A tyrosine sits where a strand of the target gives way to a loop, with arginines on either side and hydrophobic side chains nearby. That spot on hydroxymyristoyl-ACP dehydratase from Streptomyces was the site for a series of nanobody variants. All structures and binding outcomes described here were predicted by computation, and none came from an assay.

Target sequence: MTALDKILHLTPGKRAVAVRNVTGTLPVFDSHFPRFPVLPGVLILDDIVRTARLAAPDAPSGTVWALADVRRVRYRHFAEPGDQLEITVDVTEATETSVTARAAVSVAGRDITTVRQLRLEPAGGGREAS

Starting nanobody: EVQLVESGGGLVQPGGSLTLSCAASGFTDDIIIMAWYRQAPGKKRELVAGVTNEGETRYMDSVKGRFTISRDNAKNSVYLQMNSLRAEDTAVYYCAAIRSGPRLQWYWGQGTLVTVSS

Folding the sequences together gives this model.
Amino acid sequence: MTALDKILHLTPGKRAVAVRNVTGTLPVFDSHFPRFPVLPGVLILDDIVRTARLAAPDAPSGTVWALADVRRVRYRHFAEPGDQLEITVDVTEATETSVTARAAVSVAGRDITTVRQLRLEPAGGGREAS
Amino acid sequence: EVQLVESGGGLVQPGGSLTLSCAASGFTDDIIIMAWYRQAPGKKRELVAGVTNEGETRYMDSVKGRFTISRDNAKNSVYLQMNSLRAEDTAVYYCAAIRSGPRLQWYWGQGTLVTVSS
């Protein structure tokens, strides 16, 4: 899985806009994940999370922001090879221990996936379910 | 954990029809995509059809017009109506589900064999 192709806008703590180009030759696989170049639901969710980590303020020392929850995911359309995904994450609330945001992924100005609420929490070395 | 159970495979003559069914059980909240994949001997597993939680469907080119995917959210089930079957459709068919959550979670069924032969 490749990283995001470009960052169009970044205001840490508030908003990030990123681009990912969908290619027909880009493999998406690991030991638990079958190879398929054109199942955009998988790629889009990962790309949303990557963009959300950019949009978040700095995580508490010694931690990284990890996805804790995602709600009201609407997959309106599949992405196709050749599409340029524009991923927008807007932070709606941030505290020292939580970031809440909304996200949209568009192709040519048309939303293909939306997430009403995602939430990040600090992870790494600490308790997971406190 | 999500468990997927396929049914409906079997032997059918060319030009015939079959309906595959897949029922999801366990923690089925937030399944965002359900799909059918197939794998013929010596070939890679490939997407046959998929359906999103908003009802958008997608089909591989060779099955368009012959296969129809449908989803019953109340029963957590997905179906594949296969019409005008050809020898090339012979494969093990796998149900797949993608659950949204803190981590992307893929679930696969055990597969059901479809054989198209005279």

Residues are numbered sequentially along each chain, not by an antibody scheme. At the start, the binder's CDR1 touched that tyrosine, target Y75, while CDR2 lay along the target from V73 to E80 and CDR3 reached a hydrophobic patch that included target F36, V42 and L45. Each candidate carried one edit to the template, meaning the best design up to that point.

The first candidate carried R58->W in CDR2, and versus the template it was predicted to bind worse. Binder R58 had rested against target V38 and F78 and formed a salt bridge with target E80. Arginine can do these jobs together because its charge sits at the end of a flexible hydrocarbon stem. The variant could not be placed reliably on the target, so loss of the charge pair is only a likely explanation.

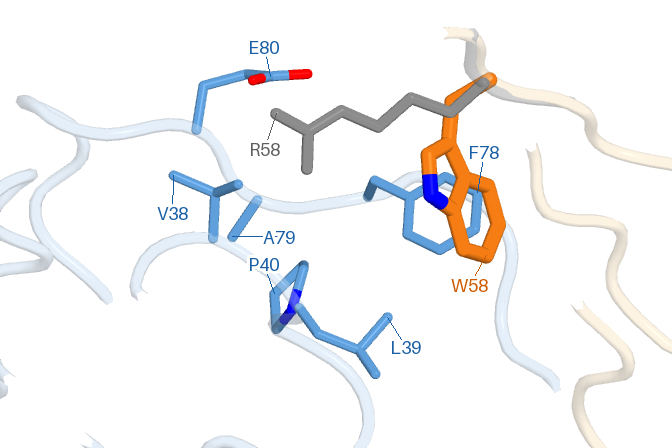
R58->W, laid onto the template's pose near target V38, F78 and E80, with the old side chain in gray, the new one in orange and target residues in blue. Here and below, any dashes link polar atoms that lie close in one sampled model; a bond that most other predictions lack is treated as absent in the text.

I32->L, in CDR1, left the nanobody about as good a binder in the prediction. Binder I32 had touched target V73 and Y75, whereas leucine touched V73 and L45. One hydrophobic neighbor was exchanged for another, apparently an even trade, and the template kept its isoleucine.

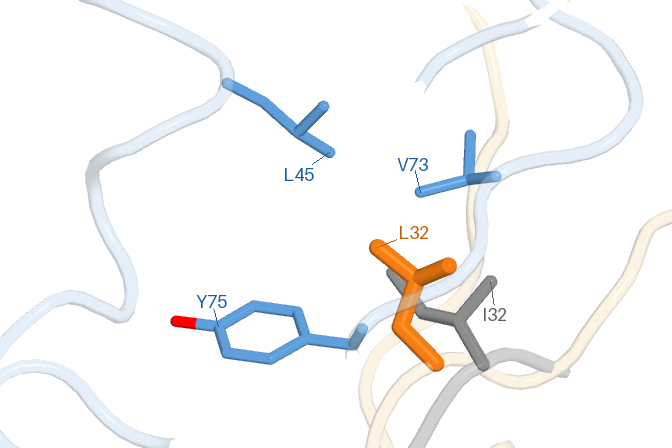
I32->L beside target L45, V73 and Y75.

With W106->Y in CDR3, predicted affinity stayed near the template's. The tryptophan had lain against target F33, F36 and V42, and the smaller tyrosine reached only F36. This suggests that an aromatic ring next to F36 supplied most of what the position offered. The edit was not carried forward.

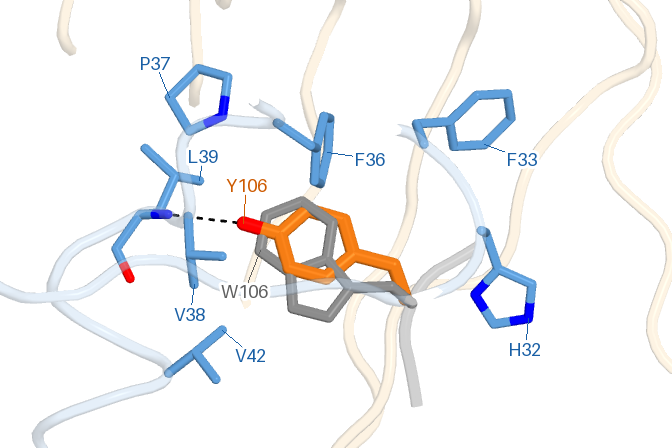
W106->Y among target residues including F33, F36 and V42.

Compared with the template, N53->R in CDR2 was expected to bind worse. Binder N53 had hydrogen-bonded to the backbone of target V73 and Y75. Asparagine's short amide can both donate and accept hydrogen bonds, which suits an exposed strand edge. Arginine is much longer and probably could not match that fit, though its model was too uncertain to show this.

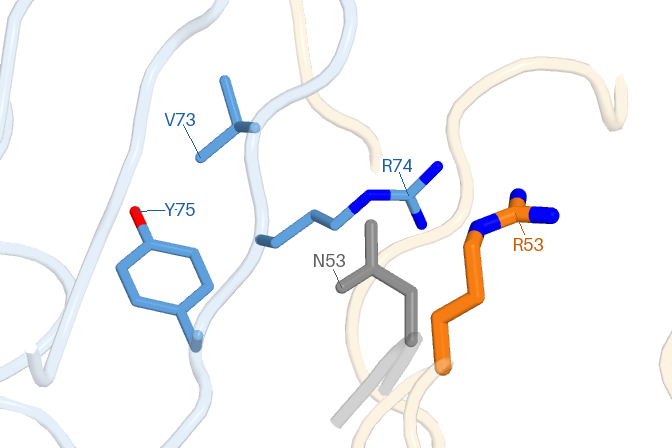
N53->R alongside target V73, R74 and Y75.

I33->L, in CDR1, made the nanobody a stronger predicted binder. Isoleucine had touched only target Y75, while leucine reached F36 and F78 as well. The two side chains are isomers, but leucine branches one carbon farther from the backbone, which may have let it settle among the aromatic rings. This candidate became the template.

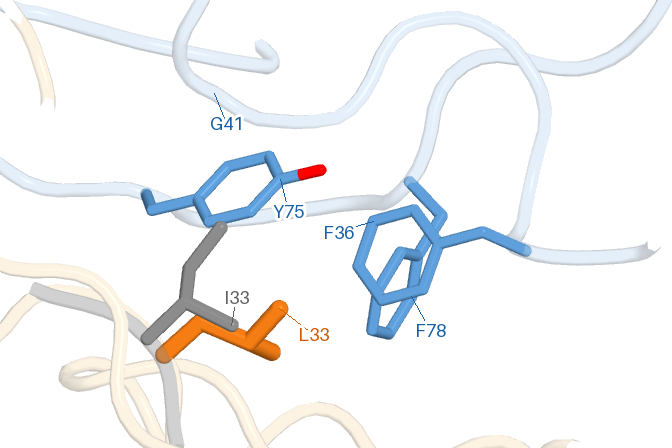
I33->L with target F36, G41, Y75 and F78.

After T52->F in CDR2, computed affinity fell far below the template's. Binder T52 had hydrogen-bonded to the backbone of target Y75 and nestled against Y75 and F78. No dependable structure emerged for the variant. Phenylalanine lacks a hydroxyl and is much bulkier, so it plausibly prevented the close approach that threonine allowed.

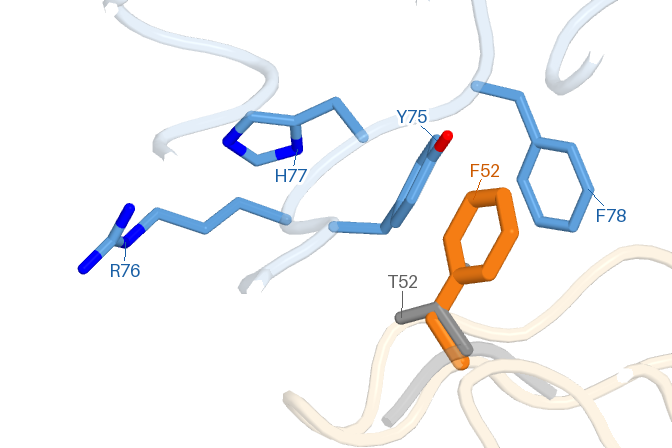
T52->F next to target Y75, R76, H77 and F78.

Versus the template, R58->F was modelled as binding far worse. In this template, binder R58 lay against target P37 and F78 and still paired with E80. A phenyl ring could in principle cover the nonpolar surface, but it offers a carboxylate no opposite charge. That reading rests on chemistry, since the variant's position on the target was unresolved.

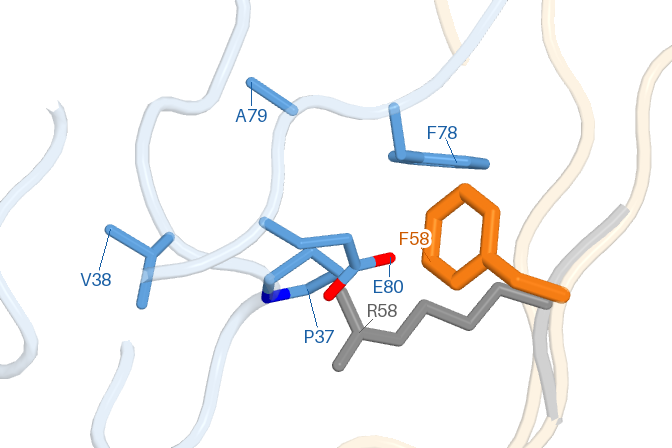
R58->F, laid onto the template's pose, near target P37, F78 and E80.

R58->Y left the nanobody a far weaker binder by prediction, with no trustworthy placement. Tyrosine's hydroxyl can donate a hydrogen bond, but it cannot reproduce arginine's salt bridge to target E80. Tryptophan, phenylalanine and tyrosine had now all fallen short, which pointed to a need for charge, flexibility or both. Binder R58 stayed.

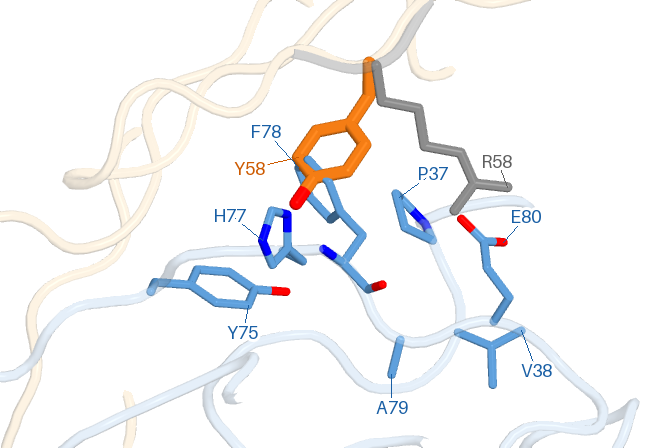
R58->Y, overlaid on the template's pose, with target residues including P37, F78 and E80.

With E56->G in CDR2, predicted affinity improved over the template. The glutamate had hydrogen-bonded to target H77 and leaned on H77 and F78. Glycine instead formed a backbone-to-backbone hydrogen bond with target R76, and binder E54 gained the same kind of bond with target Y75, although binder L33 lost its contact with Y75. Removing the side chain seems to have let CDR2 lie closer along the target's main chain. The edit joined L33 in the template.

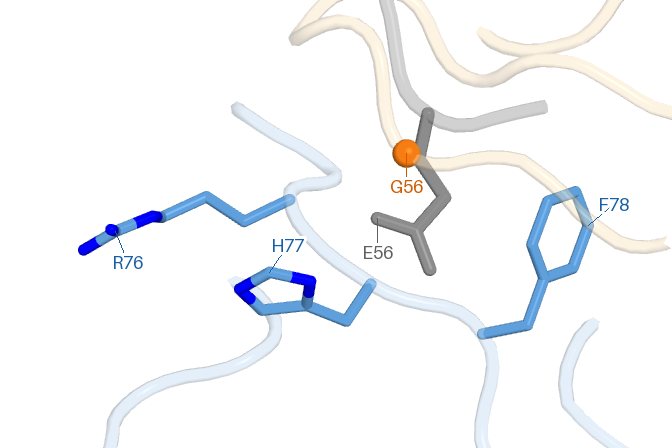
E56->G beside target R76, H77 and F78.

N53->R was then made on the updated template, and against it was predicted to bind far worse. The asparagine had kept its hydrogen bonds to the backbone of target V73 and Y75, and the arginine variant again had no convincing arrangement on the target. Glycine nearby had evidently done nothing to accommodate a long side chain here.

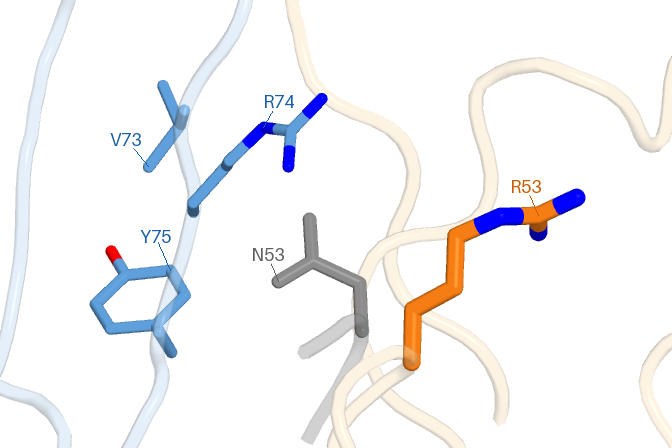
N53->R in the G56 template, with target V73, R74 and Y75.

E54->D, also in CDR2, left a far weaker binder in the computation. Binder E54 had lain against target R74, Y75 and R76, with its backbone bonded to that of Y75. Aspartate, one carbon shorter, formed salt bridges with R74 and R76 but stayed packed only against R76 and lost the backbone bond. New charge pairs can look like progress, yet these apparently could not repay the loss of a close fit along the strand. The template kept E54.

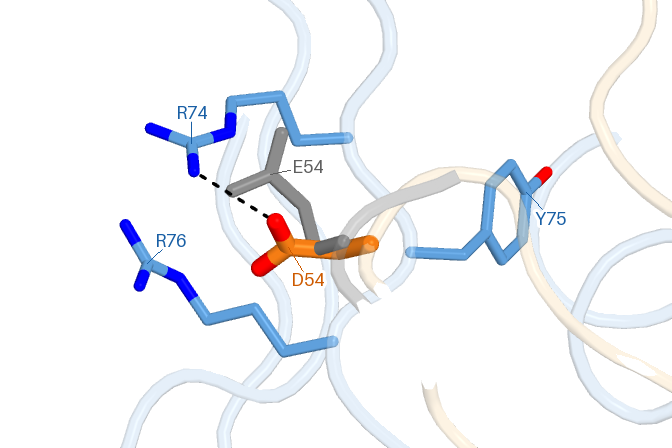
E54->D facing target R74, Y75 and R76.

For G56->V, expected affinity dropped sharply from the template's. Glycine's contact had been its main-chain hydrogen bond to target R76, and the valine variant gave no reliable complex to compare. Valine branches right beside the backbone and restricts its shape. Since glycine had also outranked glutamate, the position probably benefited from extra room or backbone freedom.

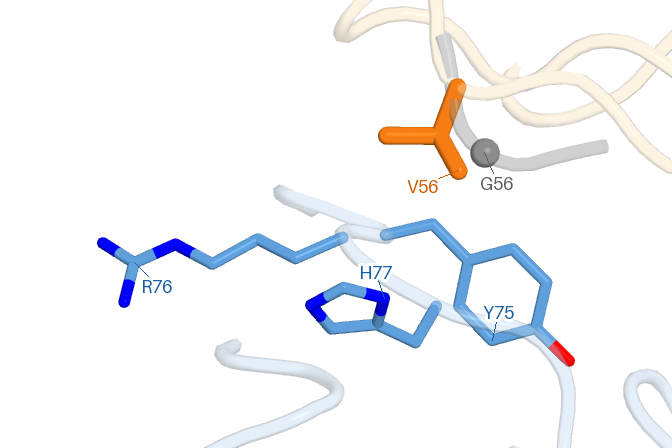
G56->V near target Y75, R76 and H77.

Set against the template, N53->Q was predicted to bind far worse. Glutamine carries the same amide that asparagine had presented to the backbone of target V73 and Y75, but holds it one carbon farther out. The model was too uncertain to reveal new contacts, although the outcome suggested that length mattered along with chemistry.

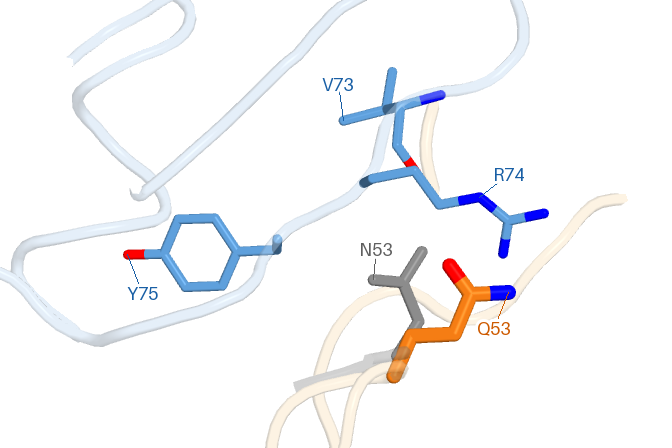
N53->Q alongside target V73, R74 and Y75.

N53->W made the nanobody a much weaker predicted binder. Tryptophan put a large, rigid ring system where a small amide had met the target's backbone at V73 and Y75, and it has no side-chain carbonyl to accept a hydrogen bond. Without a credible structure, a poor fit against the strand remained an inference.

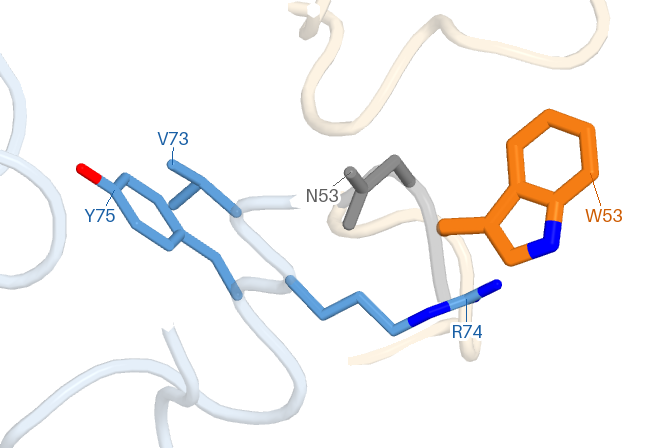
N53->W next to target V73, R74 and Y75.

With S100->I in CDR3, modelled affinity rose above the template's. Serine had only grazed target V73, whereas isoleucine pressed against L45, V70 and V73. Elsewhere, the binder's framework residue Y37 gained contact with target F36, and binder L104 and W106 regained their contacts with target L45 and F36, respectively. A larger nonpolar side chain probably filled a hydrophobic space that serine had left open, helping its neighbors settle too. This candidate became the template.

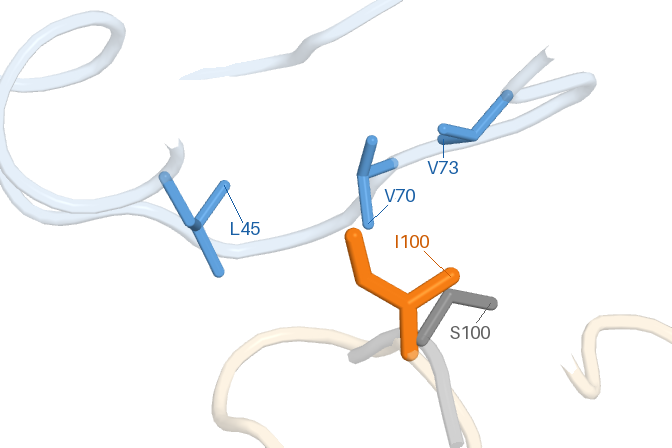
S100->I with target L45, V70 and V73.

Versus that template, N53->F was computed to bind far worse. Binder N53 had still been bonded to the main chain of target V73 and Y75, and a phenyl ring has no polar group to take over that role. The variant could not be positioned with confidence, but the added hydrophobic contact in CDR3 did not appear to make the asparagine dispensable.

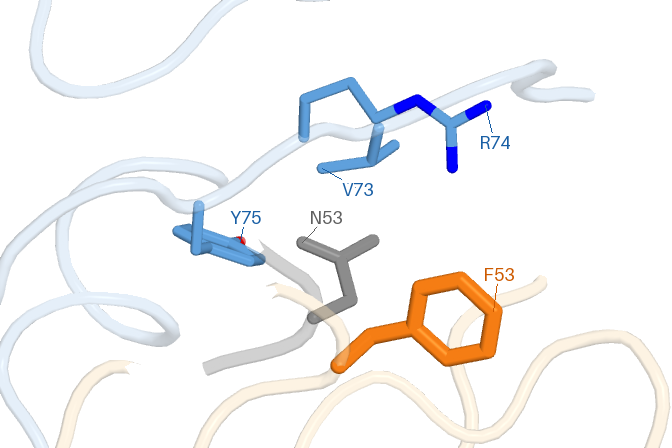
N53->F beside target V73, R74 and Y75.

N53->Q, repeated on the template containing I100, left the nanobody a far weaker binder in the prediction. This time the contacts could be read, and glutamine kept the hydrogen bonds to the backbone of target V73 and Y75. Its neighbor, binder E54, gained a salt bridge with target R74 but lost its backbone bond to Y75. The longer side chain may have held its own bonds by nudging the loop out of place, producing much the same exchange as E54->D. The template kept N53.

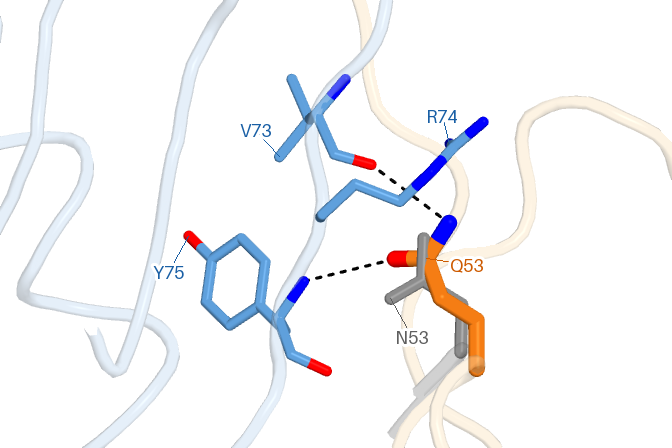
N53->Q in the I100 template, with target V73, R74 and Y75.

The best design of the series combined I33->L, E56->G and S100->I. It was predicted to bind far better than the start, although confidence in its modelled interface was only moderate.

Final nanobody: EVQLVESGGGLVQPGGSLTLSCAASGFTDDIILMAWYRQAPGKKRELVAGVTNEGGTRYMDSVKGRFTISRDNAKNSVYLQMNSLRAEDTAVYYCAAIRIGPRLQWYWGQGTLVTVSS

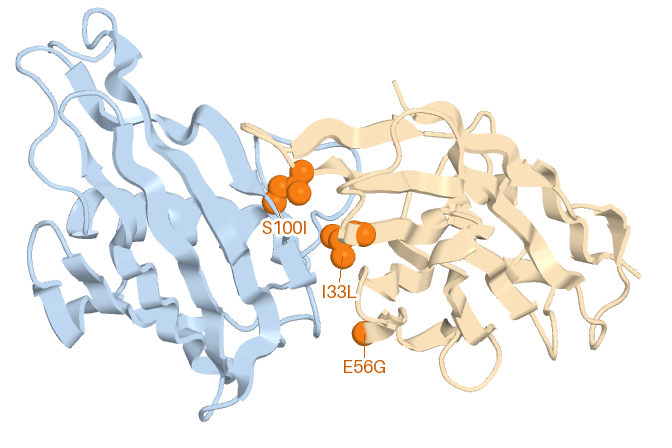
The whole final complex, with the target in pale blue, the binder in pale orange and the side chains that differ from the start as orange spheres.

The predictions favored a binder whose CDR2 lay closely along the target's backbone from V73 to R76. That meant a small, polar threonine at binder position 52, the short amide of asparagine at 53, glutamate in preference to aspartate at 54, and glycine at 56. At 58 they favored arginine, which could rest on target F78 while pairing with E80.

Around that core, they favored well-fitted aliphatic side chains: leucine at binder position 33, which ended up against target L39 and F78, and isoleucine at 100, against target L45, V70 and V73. Binder positions 32 and 106 were more forgiving, accepting leucine and tyrosine, respectively. Binder Y37, L47, P102, L104 and W108 also touched the target, but they were never varied, so their preferences remained unknown.

The changes to avoid, by these predictions, were a bulky ring at binder position 52, longer or larger side chains at 53, valine or glutamate at 56, and aromatic replacements at 58. Candidates that gained a salt bridge to the target's arginines while losing the backbone bond between binder position 54 and target Y75 were also strongly disfavored.